The binder covers a surface of acylphosphatase made up of a glycine-containing loop, the helix that follows it, a second loop bearing a phenylalanine, and a strand near the C-terminus. All structures, contacts and binding outcomes described here are predicted from modeled complexes, not measured.

Target sequence: MRAVTLQASGRVQGVGFRWATKVAADKCGVNGIVRNLMDGSVFIEAEGEDQRVQVFIDVIKQSPTDFGKVNKLIVNDVEPQNYHNFRITN

Starting minibinder, 63 residues: MLTQKERNEREARILLAKFAEFARLVREDAARPDGEQPEFFLEDVREAGEFVAREVKRILARN

Computed backbone of the complex, before any changes:
């Protein structure tokens, strides 16, 4: 079990990034949340099997949507929250 | 090999097809009973559609 937070900056709001992040999370088999932040970035919590979490990070780094672009990605390891699915929260 | 005009038109068609699939998946998810709020889905579709419309115009203006 690995849990991370991601903060993605770039062209990540208003381009379907949150939805594409959820699709990527479901395909990778990770749970968590995604939401827009007031500074224009997108915040993600993701948890699951270590290999699946790493694949998910790699997908986000290269942008999960053809409409967006990730210029910076901050990754932090955190304690699991025990999510049962992956959801968009705002 | 494709001309620049043909590449631009293909790029625009691919972008539109990807948006159509995105919009379809969002609408399917919005119909689920599992507690996600439909307004997030509709907002994401609207914003992505506005971006895609601008990008298609920009791509085709290269012709």
């Amino acid at each position: 079990m690995r849990a991370v937070t991601l903060q993605a900056s770039g062209r990540v709001q208003g381009v379907g990034f949150r939805w594409a992040t959820k699709v990527a999370a479901d395909k990778c088999g990770v749970n968590g949340i995604v939401r827009n932040l007031m500074d224009g970035s997108v915040f993600i919590e993701a948890e699951g099997e270590d290999q699946r979490v790493q694949v998910f990070i790699d997908v986000i780094k290269q942008s999960p949507t053809d409409f967006g672009k990730v210029n910076k990605l901050i990754v932090n390891d955190v304690e699991p929250q025990n999510y049962h699915n992956f959801r968009i929260t705002n | 090999m494709l001309t620049q005009k043909e590449r631009n038109e293909r790029e625009a068609r691919i972008l539109l097809a990807k948006f159509a699939e995105f919009a379809r998946l969002v609408r399917e998810d919005a119909a689920r009973p599992d507690g996600e709020q439909p307004e997030f889905f509709l907002e994401d579709v609207r914003e992505a559609g506005e971006f895609v419309a601008r990008e298609v115009k920009r791509i085709l203006a290269r012709n």

At the start, the binder's first helix lies against target Gly16, Trp19, Asp66 and Phe67. Its second helix reaches from the target's C-terminus to the glycine-containing loop, with binder Asp44 forming a salt bridge to target Arg18.

With P33E+E43Q+V45M applied, predicted binding is enhanced. Binder Gln43 only grazes target Arg18, as the glutamate did, and positions 33 and 45 have no lasting target contact before or after. Elsewhere, binder Asp29 gains a hydrogen bond to target Trp19, which may contribute, although no single swap can be credited. This mutant becomes the best design so far.

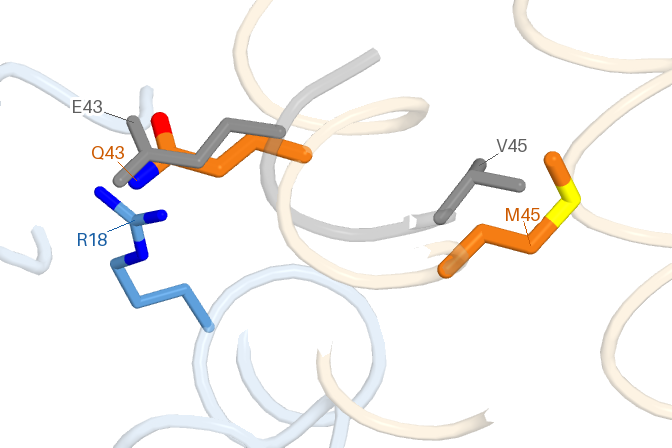
E43Q and V45M are shown with target Arg18, with old side chains in gray, new ones in orange and target residues in blue. These views use one predicted model apiece and draw its polar contacts as dashes; some don't hold up in repeat predictions, and the text doesn't count them.

The F22G+D29E+E36G mutant looks like a step backward in the predictions and is set aside. Glycine removes the ring that binder Phe22 rests against target Gly16, Trp19 and Phe67. The longer Glu29 loses the hydrogen bond to target Trp19, and Gly36 gives up a salt bridge to target Arg87. A new salt bridge from binder Lys18 to target Asp66 apparently does not compensate.

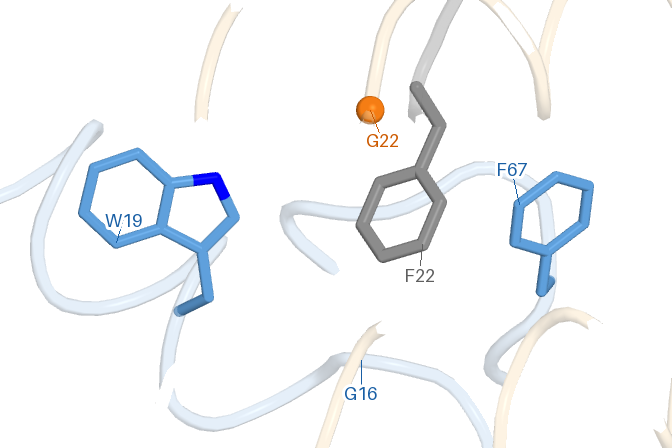
F22G is shown with target Gly16, Trp19 and Phe67.

The predicted change in binding for M45E is a large increase, and the swap is carried forward. Neither methionine nor glutamate at this second-helix position stays in contact with the target, but neighboring binder Asp44 now lies against target Trp19. The effect is presumably indirect, perhaps through the seating of the helix or the added negative charge near a surface with several basic residues.

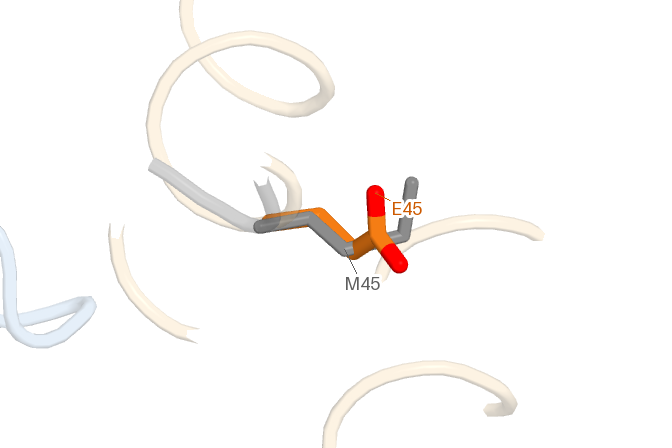
M45E is shown, with no target residue close enough to draw.

For predicted binding, T3S+F40L+R58K is very harmful, and the mutant is dropped. Binder Phe40 spans target Ile88, Thr89 and Asn90, whereas the smaller leucine reaches only Ile88. Binder positions 3 and 58 stay off the interface. The visible change is at position 40, but this combination cannot show which swap causes the decline.

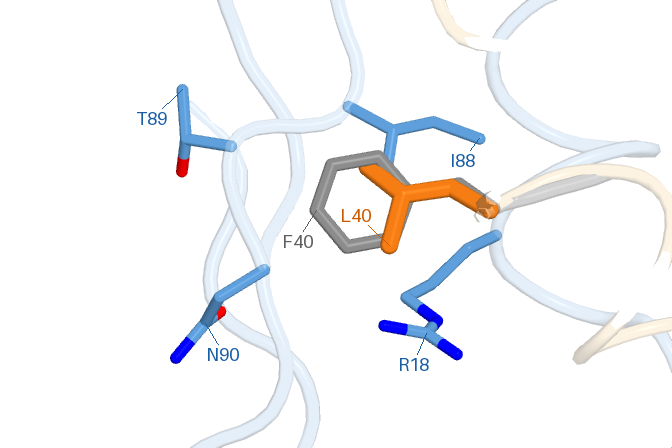
F40L is shown with target Arg18, Ile88, Thr89 and Asn90.

The binder bearing R32K+F40L is predicted to hold the target better than the best design so far, and both swaps are kept. Binder Leu40 again meets only target Ile88, and position 32 makes no consistent contact as arginine or lysine, so the contacts do not explain the gain. Reaching target Thr89 and Asn90 appears dispensable, which suggests that the previous decline involves T3S, R58K or their combination with leucine.

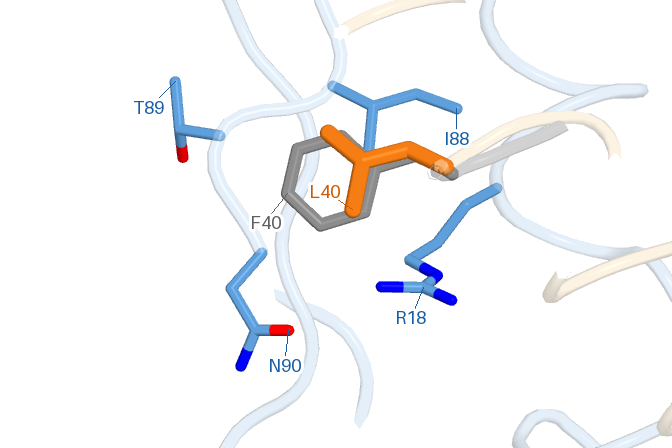
F40L is drawn alongside target Arg18, Ile88, Thr89 and Asn90.

With L15I+D29A+F41V applied, binding is expected to be greatly reduced. Binder Ile15 all but loses target Phe67, Ala29 cannot form the side-chain hydrogen bond to target Trp19, and Val41 keeps target Trp19 but falls short of Lys22 and Ile88. Binder Gln37 also leaves target Arg87, and binder Asp44 loses a hydrogen bond to the backbone of target Arg18. Looser contact along both helices is a plausible cause, and the swaps are discarded.

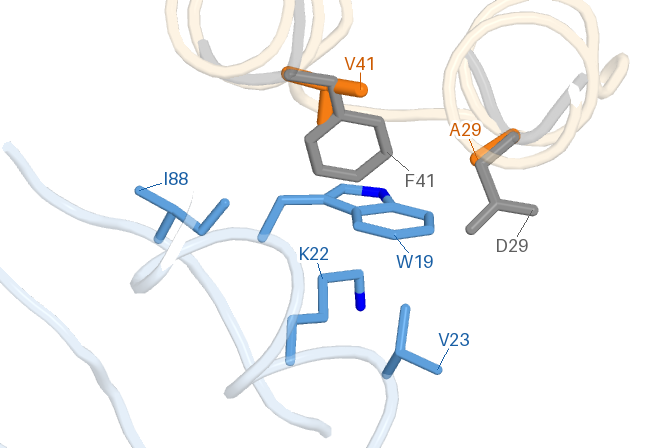
F41V and D29A are shown with target Trp19, Lys22, Val23 and Ile88.

The L40M mutant looks like a wash in the models. The longer, flexible methionine retains target Ile88 and adds Thr89 without evident benefit, consistent with extra reach along the target's C-terminus mattering little. The binder keeps Leu40.

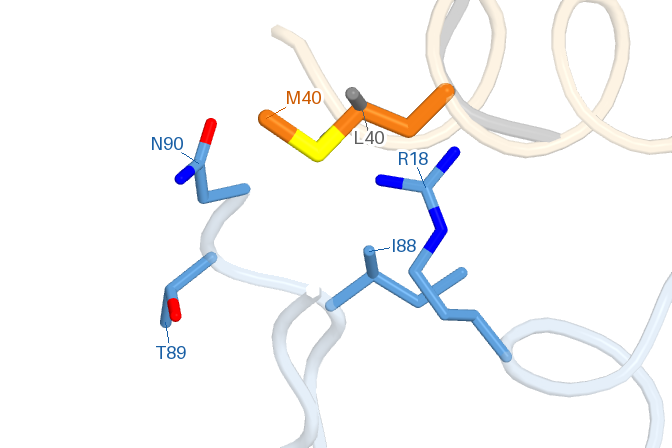
L40M is shown with target Arg18, Ile88, Thr89 and Asn90.

For E45I, the computed change in binding is a large decrease, so binder Glu45 stays. Isoleucine is also out of steady contact with the target, yet binder Gln37 loses target Arg87, binder Phe41 loses target Lys22, and binder Asp44 loses its bond to the target Arg18 backbone. Valine, methionine and isoleucine all belong to poorer designs than glutamate does, suggesting that a charged, helix-compatible residue here helps position its neighbors.

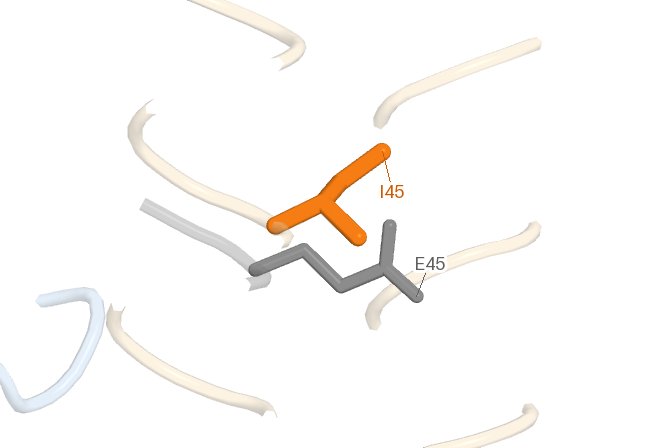
E45I is shown, with no target residue near enough to appear.

For predicted binding, P38A+L40F+F51A is inconsequential, and it is not adopted. Binder Phe40 regains target Thr89 and Asn90, binder Gln43 gains a hydrogen bond to target Arg18, and position 38 remains off the interface. Binder Ala51 merely brushes target Gly14 and Val15, where phenylalanine covered Arg11, Val15 and Phe67. Gains may offset losses, or the ring at position 51 may matter less than its contacts imply.

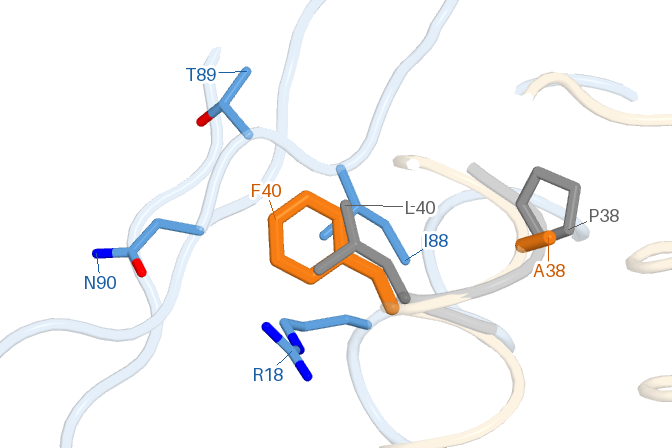
L40F and P38A are shown with target Arg18, Ile88, Thr89 and Asn90.

The binder bearing A48S+F51W is predicted to hold the target far less well than the best design so far. Binder Ser48 keeps the backbone hydrogen bond to target Gly14 and the contact with Val15, and adds a bond to the target Gly16 backbone. Binder Trp51 retains target Arg11 and Phe67 but loses Val15. Farther along the helix, binder Gln37 loses target Arg87 and Ile88, and binder Leu40 also leaves Ile88. Added bulk at one end may tilt the other away; neither swap is kept.

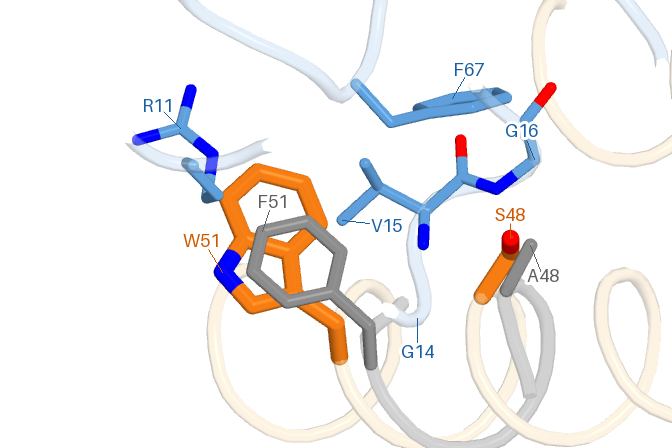
A48S and F51W are shown with target Arg11, Gly14, Val15, Gly16 and Phe67.

With F22Y+Q37F applied, modeled binding is sharply reduced, and the pair is rejected. Binder Tyr22 meets target Gly16, Trp19 and Phe67 just as phenylalanine does. Binder Phe37 only skims target Ile88 and Thr89, forfeiting glutamine's contact with Arg87 and its hydrogen bond to the Ile88 backbone. Binder Asp29 and Asp44 also lose contacts. Either the missing amide or the cost of accommodating the tyrosine hydroxyl could be responsible.

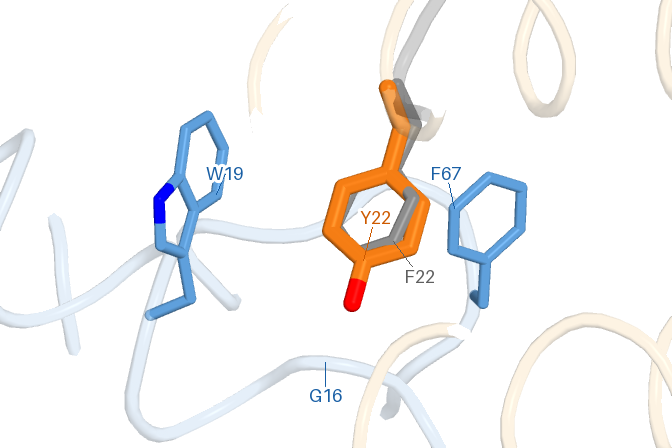
F22Y is shown with target Gly16, Trp19 and Phe67.

The T3S+Q43E mutant looks like a large step backward in the predictions and is not retained. Binder position 43 only grazes target Arg18 in either form, and position 3 stays clear of the target, so the contacts offer no explanation. T3S has now appeared in two strongly unfavorable mutants, though never alone.

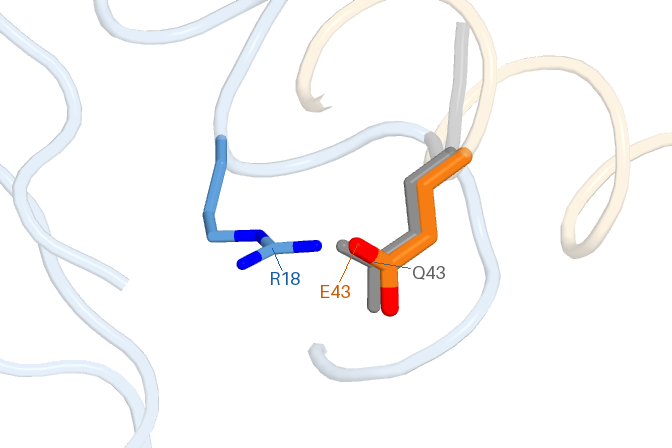
Q43E is shown with target Arg18.

The predicted change in binding for F41P is a steep decrease, and binder Phe41 stays. Its ring bridges target Trp19, Lys22 and Ile88, whereas proline reaches only Trp19. Binder Gln37 also loses its hold on target Arg87 and Ile88. Proline lacks the backbone amide hydrogen that a helix uses, so local distortion probably compounds the loss of aromatic surface.

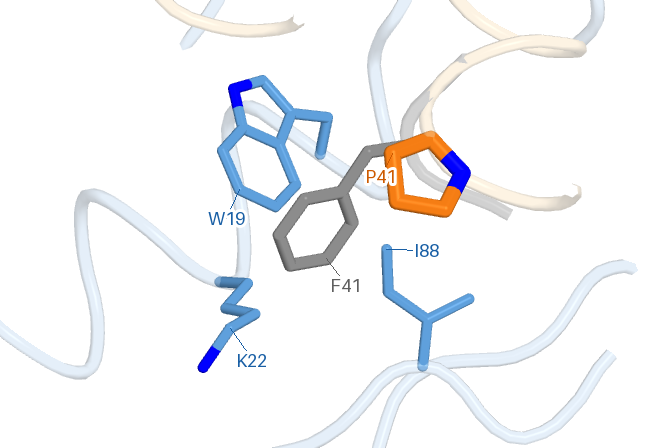
F41P is shown with target Trp19, Lys22 and Ile88.

For modeled binding, Q4K+F41Q+D44T is severely harmful, and it is discarded. Binder Asp44 sits against target Gly16, Arg18 and Trp19, hydrogen-bonds to the backbone of the latter two, and forms the Arg18 salt bridge. A carboxylate suits the exposed amides at the start of a helix, and neutral Thr44 retains only a contact with target Trp19. Binder Gln41 disengages, position 4 remains uninvolved, and binder Gln37 and Ala48 lose contacts too. The shares of F41Q and D44T cannot be separated.

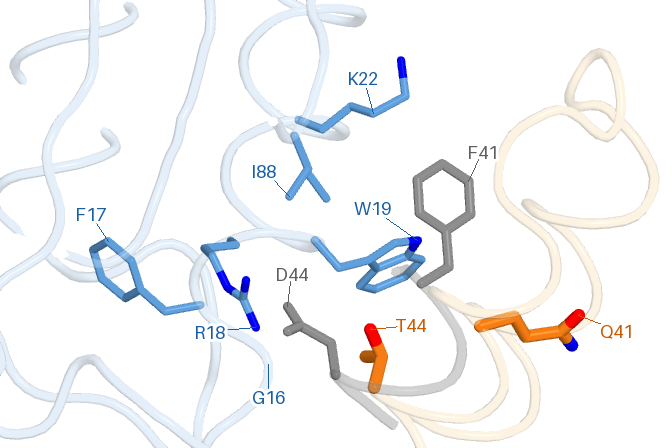
D44T and F41Q are shown with target Gly16, Phe17, Arg18, Trp19, Lys22 and Ile88.

The binder bearing E33V+A48V+F51V is expected to bind far more weakly than the best design so far, which stands. Binder Val48 touches target Val15 and Phe67 but loses the backbone bond to Gly14. Binder Val51 drops out of the interface, and Val33 loses a faint contact with target Lys22. Binder Asp44 also loses its bonds to the target backbone. A branched side chain at position 48 may hold the helix off the loop, though that swap is not isolated.

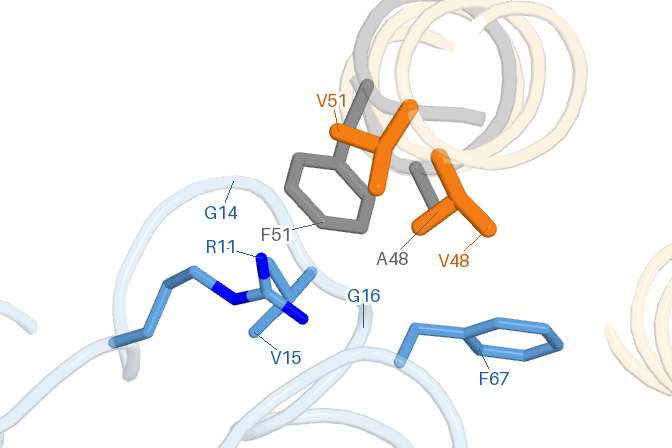
A48V and F51V are shown with target Arg11, Gly14, Val15, Gly16 and Phe67.

With E47Q+F51I applied, predicted binding is greatly reduced, and the mutant is dropped. The swaps remove the charge of binder Glu47, beside target Gly14, and the ring of binder Phe51, against target Arg11, Val15 and Phe67. The mutant cannot be placed reliably on the target, so its new contacts are unknown.

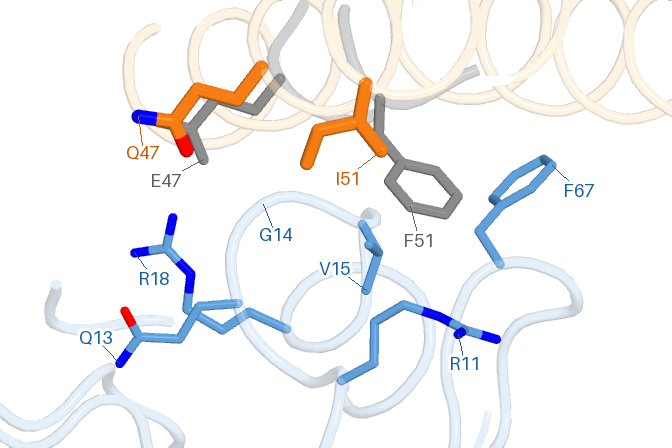
F51I and E47Q are shown with target Arg11, Gln13, Gly14, Val15, Arg18 and Phe67.

The F19L mutant looks like a major setback in the models, and binder Phe19 is retained. Leucine still meets target Phe67, but binder Ala48 now also touches that ring and loses its backbone bond to target Gly14. The larger aromatic side chain may therefore set the spacing that lets the second helix meet the loop.

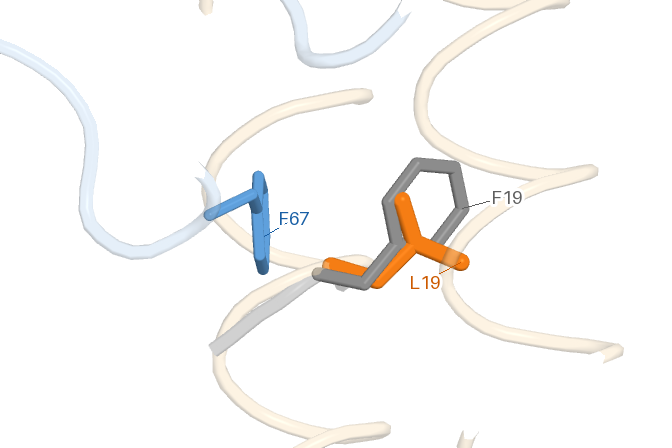
F19L is shown with target Phe67.

For Q37W+E47L, the computed change in binding is a large decrease, and neither swap is kept. Binder Trp37 rests on target Ile88 but loses the backbone hydrogen bond and the Arg87 contact, while binder Leu47 still touches target Gly14. Binder Leu40, Phe41 and Asp44 each lose an interaction. As with phenylalanine, a bulky ring may substitute poorly for the amide at position 37, although the lost charge at 47 could also contribute.

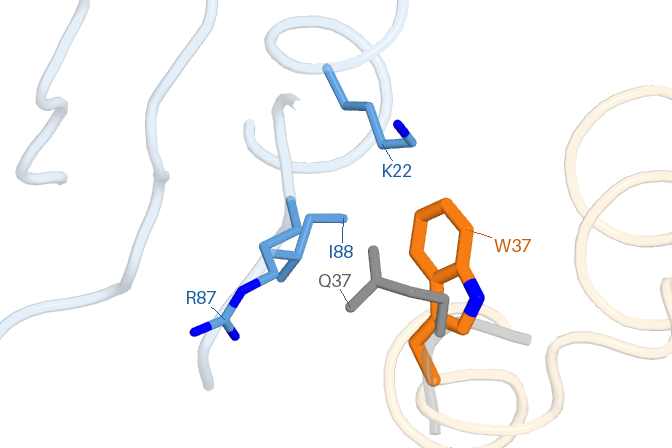
Q37W is shown with target Lys22, Arg87 and Ile88.

The best design overall carries R32K+P33E+F40L+E43Q+V45E relative to the start. It is predicted to bind far better, and its interface is modeled with confidence.

Final sequence: MLTQKERNEREARILLAKFAEFARLVREDAAKEDGEQPELFLQDEREAGEFVAREVKRILARN

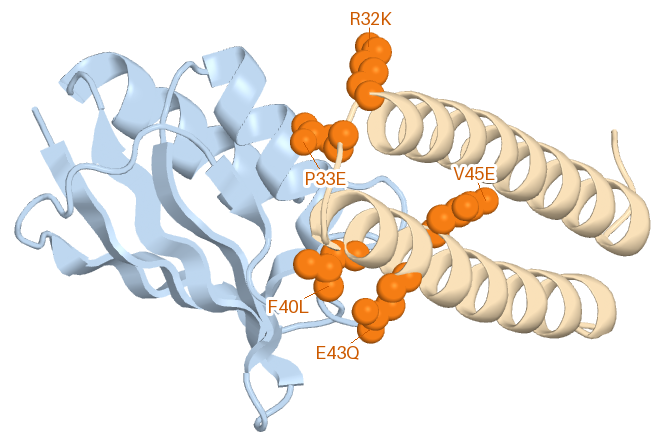
The whole final complex is shown with the target in pale blue, the binder in pale orange and the side chains that differ from the start as orange spheres.

The predictions favor a binder that surrounds target Trp19 and Phe67 with hydrophobic side chains. Binder Phe19 and Phe41 have the most direct support, with Phe22 spanning both target rings and Leu15, Leu25, Val26 and Val52 alongside. The favored polar anchors are binder Asp44 at the start of the target helix, Asp29 at target Trp19, and Gln37 at the target Ile88 backbone. A small Ala48, flanked by Glu47 and Phe51, brings the binder backbone up to target Gly14. Most of these preferences are inferred from combined swaps, and one mutant with Ala51 fares about equally well.

Outside that core, the predictions favor glutamate over a hydrophobic residue at binder position 45, while position 40 accepts leucine or methionine. They disfavor shrinking the central aromatic residues, placing proline at 41, replacing the polar anchors and adding bulk at 48. Many unfavorable mutants lose hydrogen bonds to the target backbone away from the swapped position, so a new local contact is unlikely to help if it costs those bonds.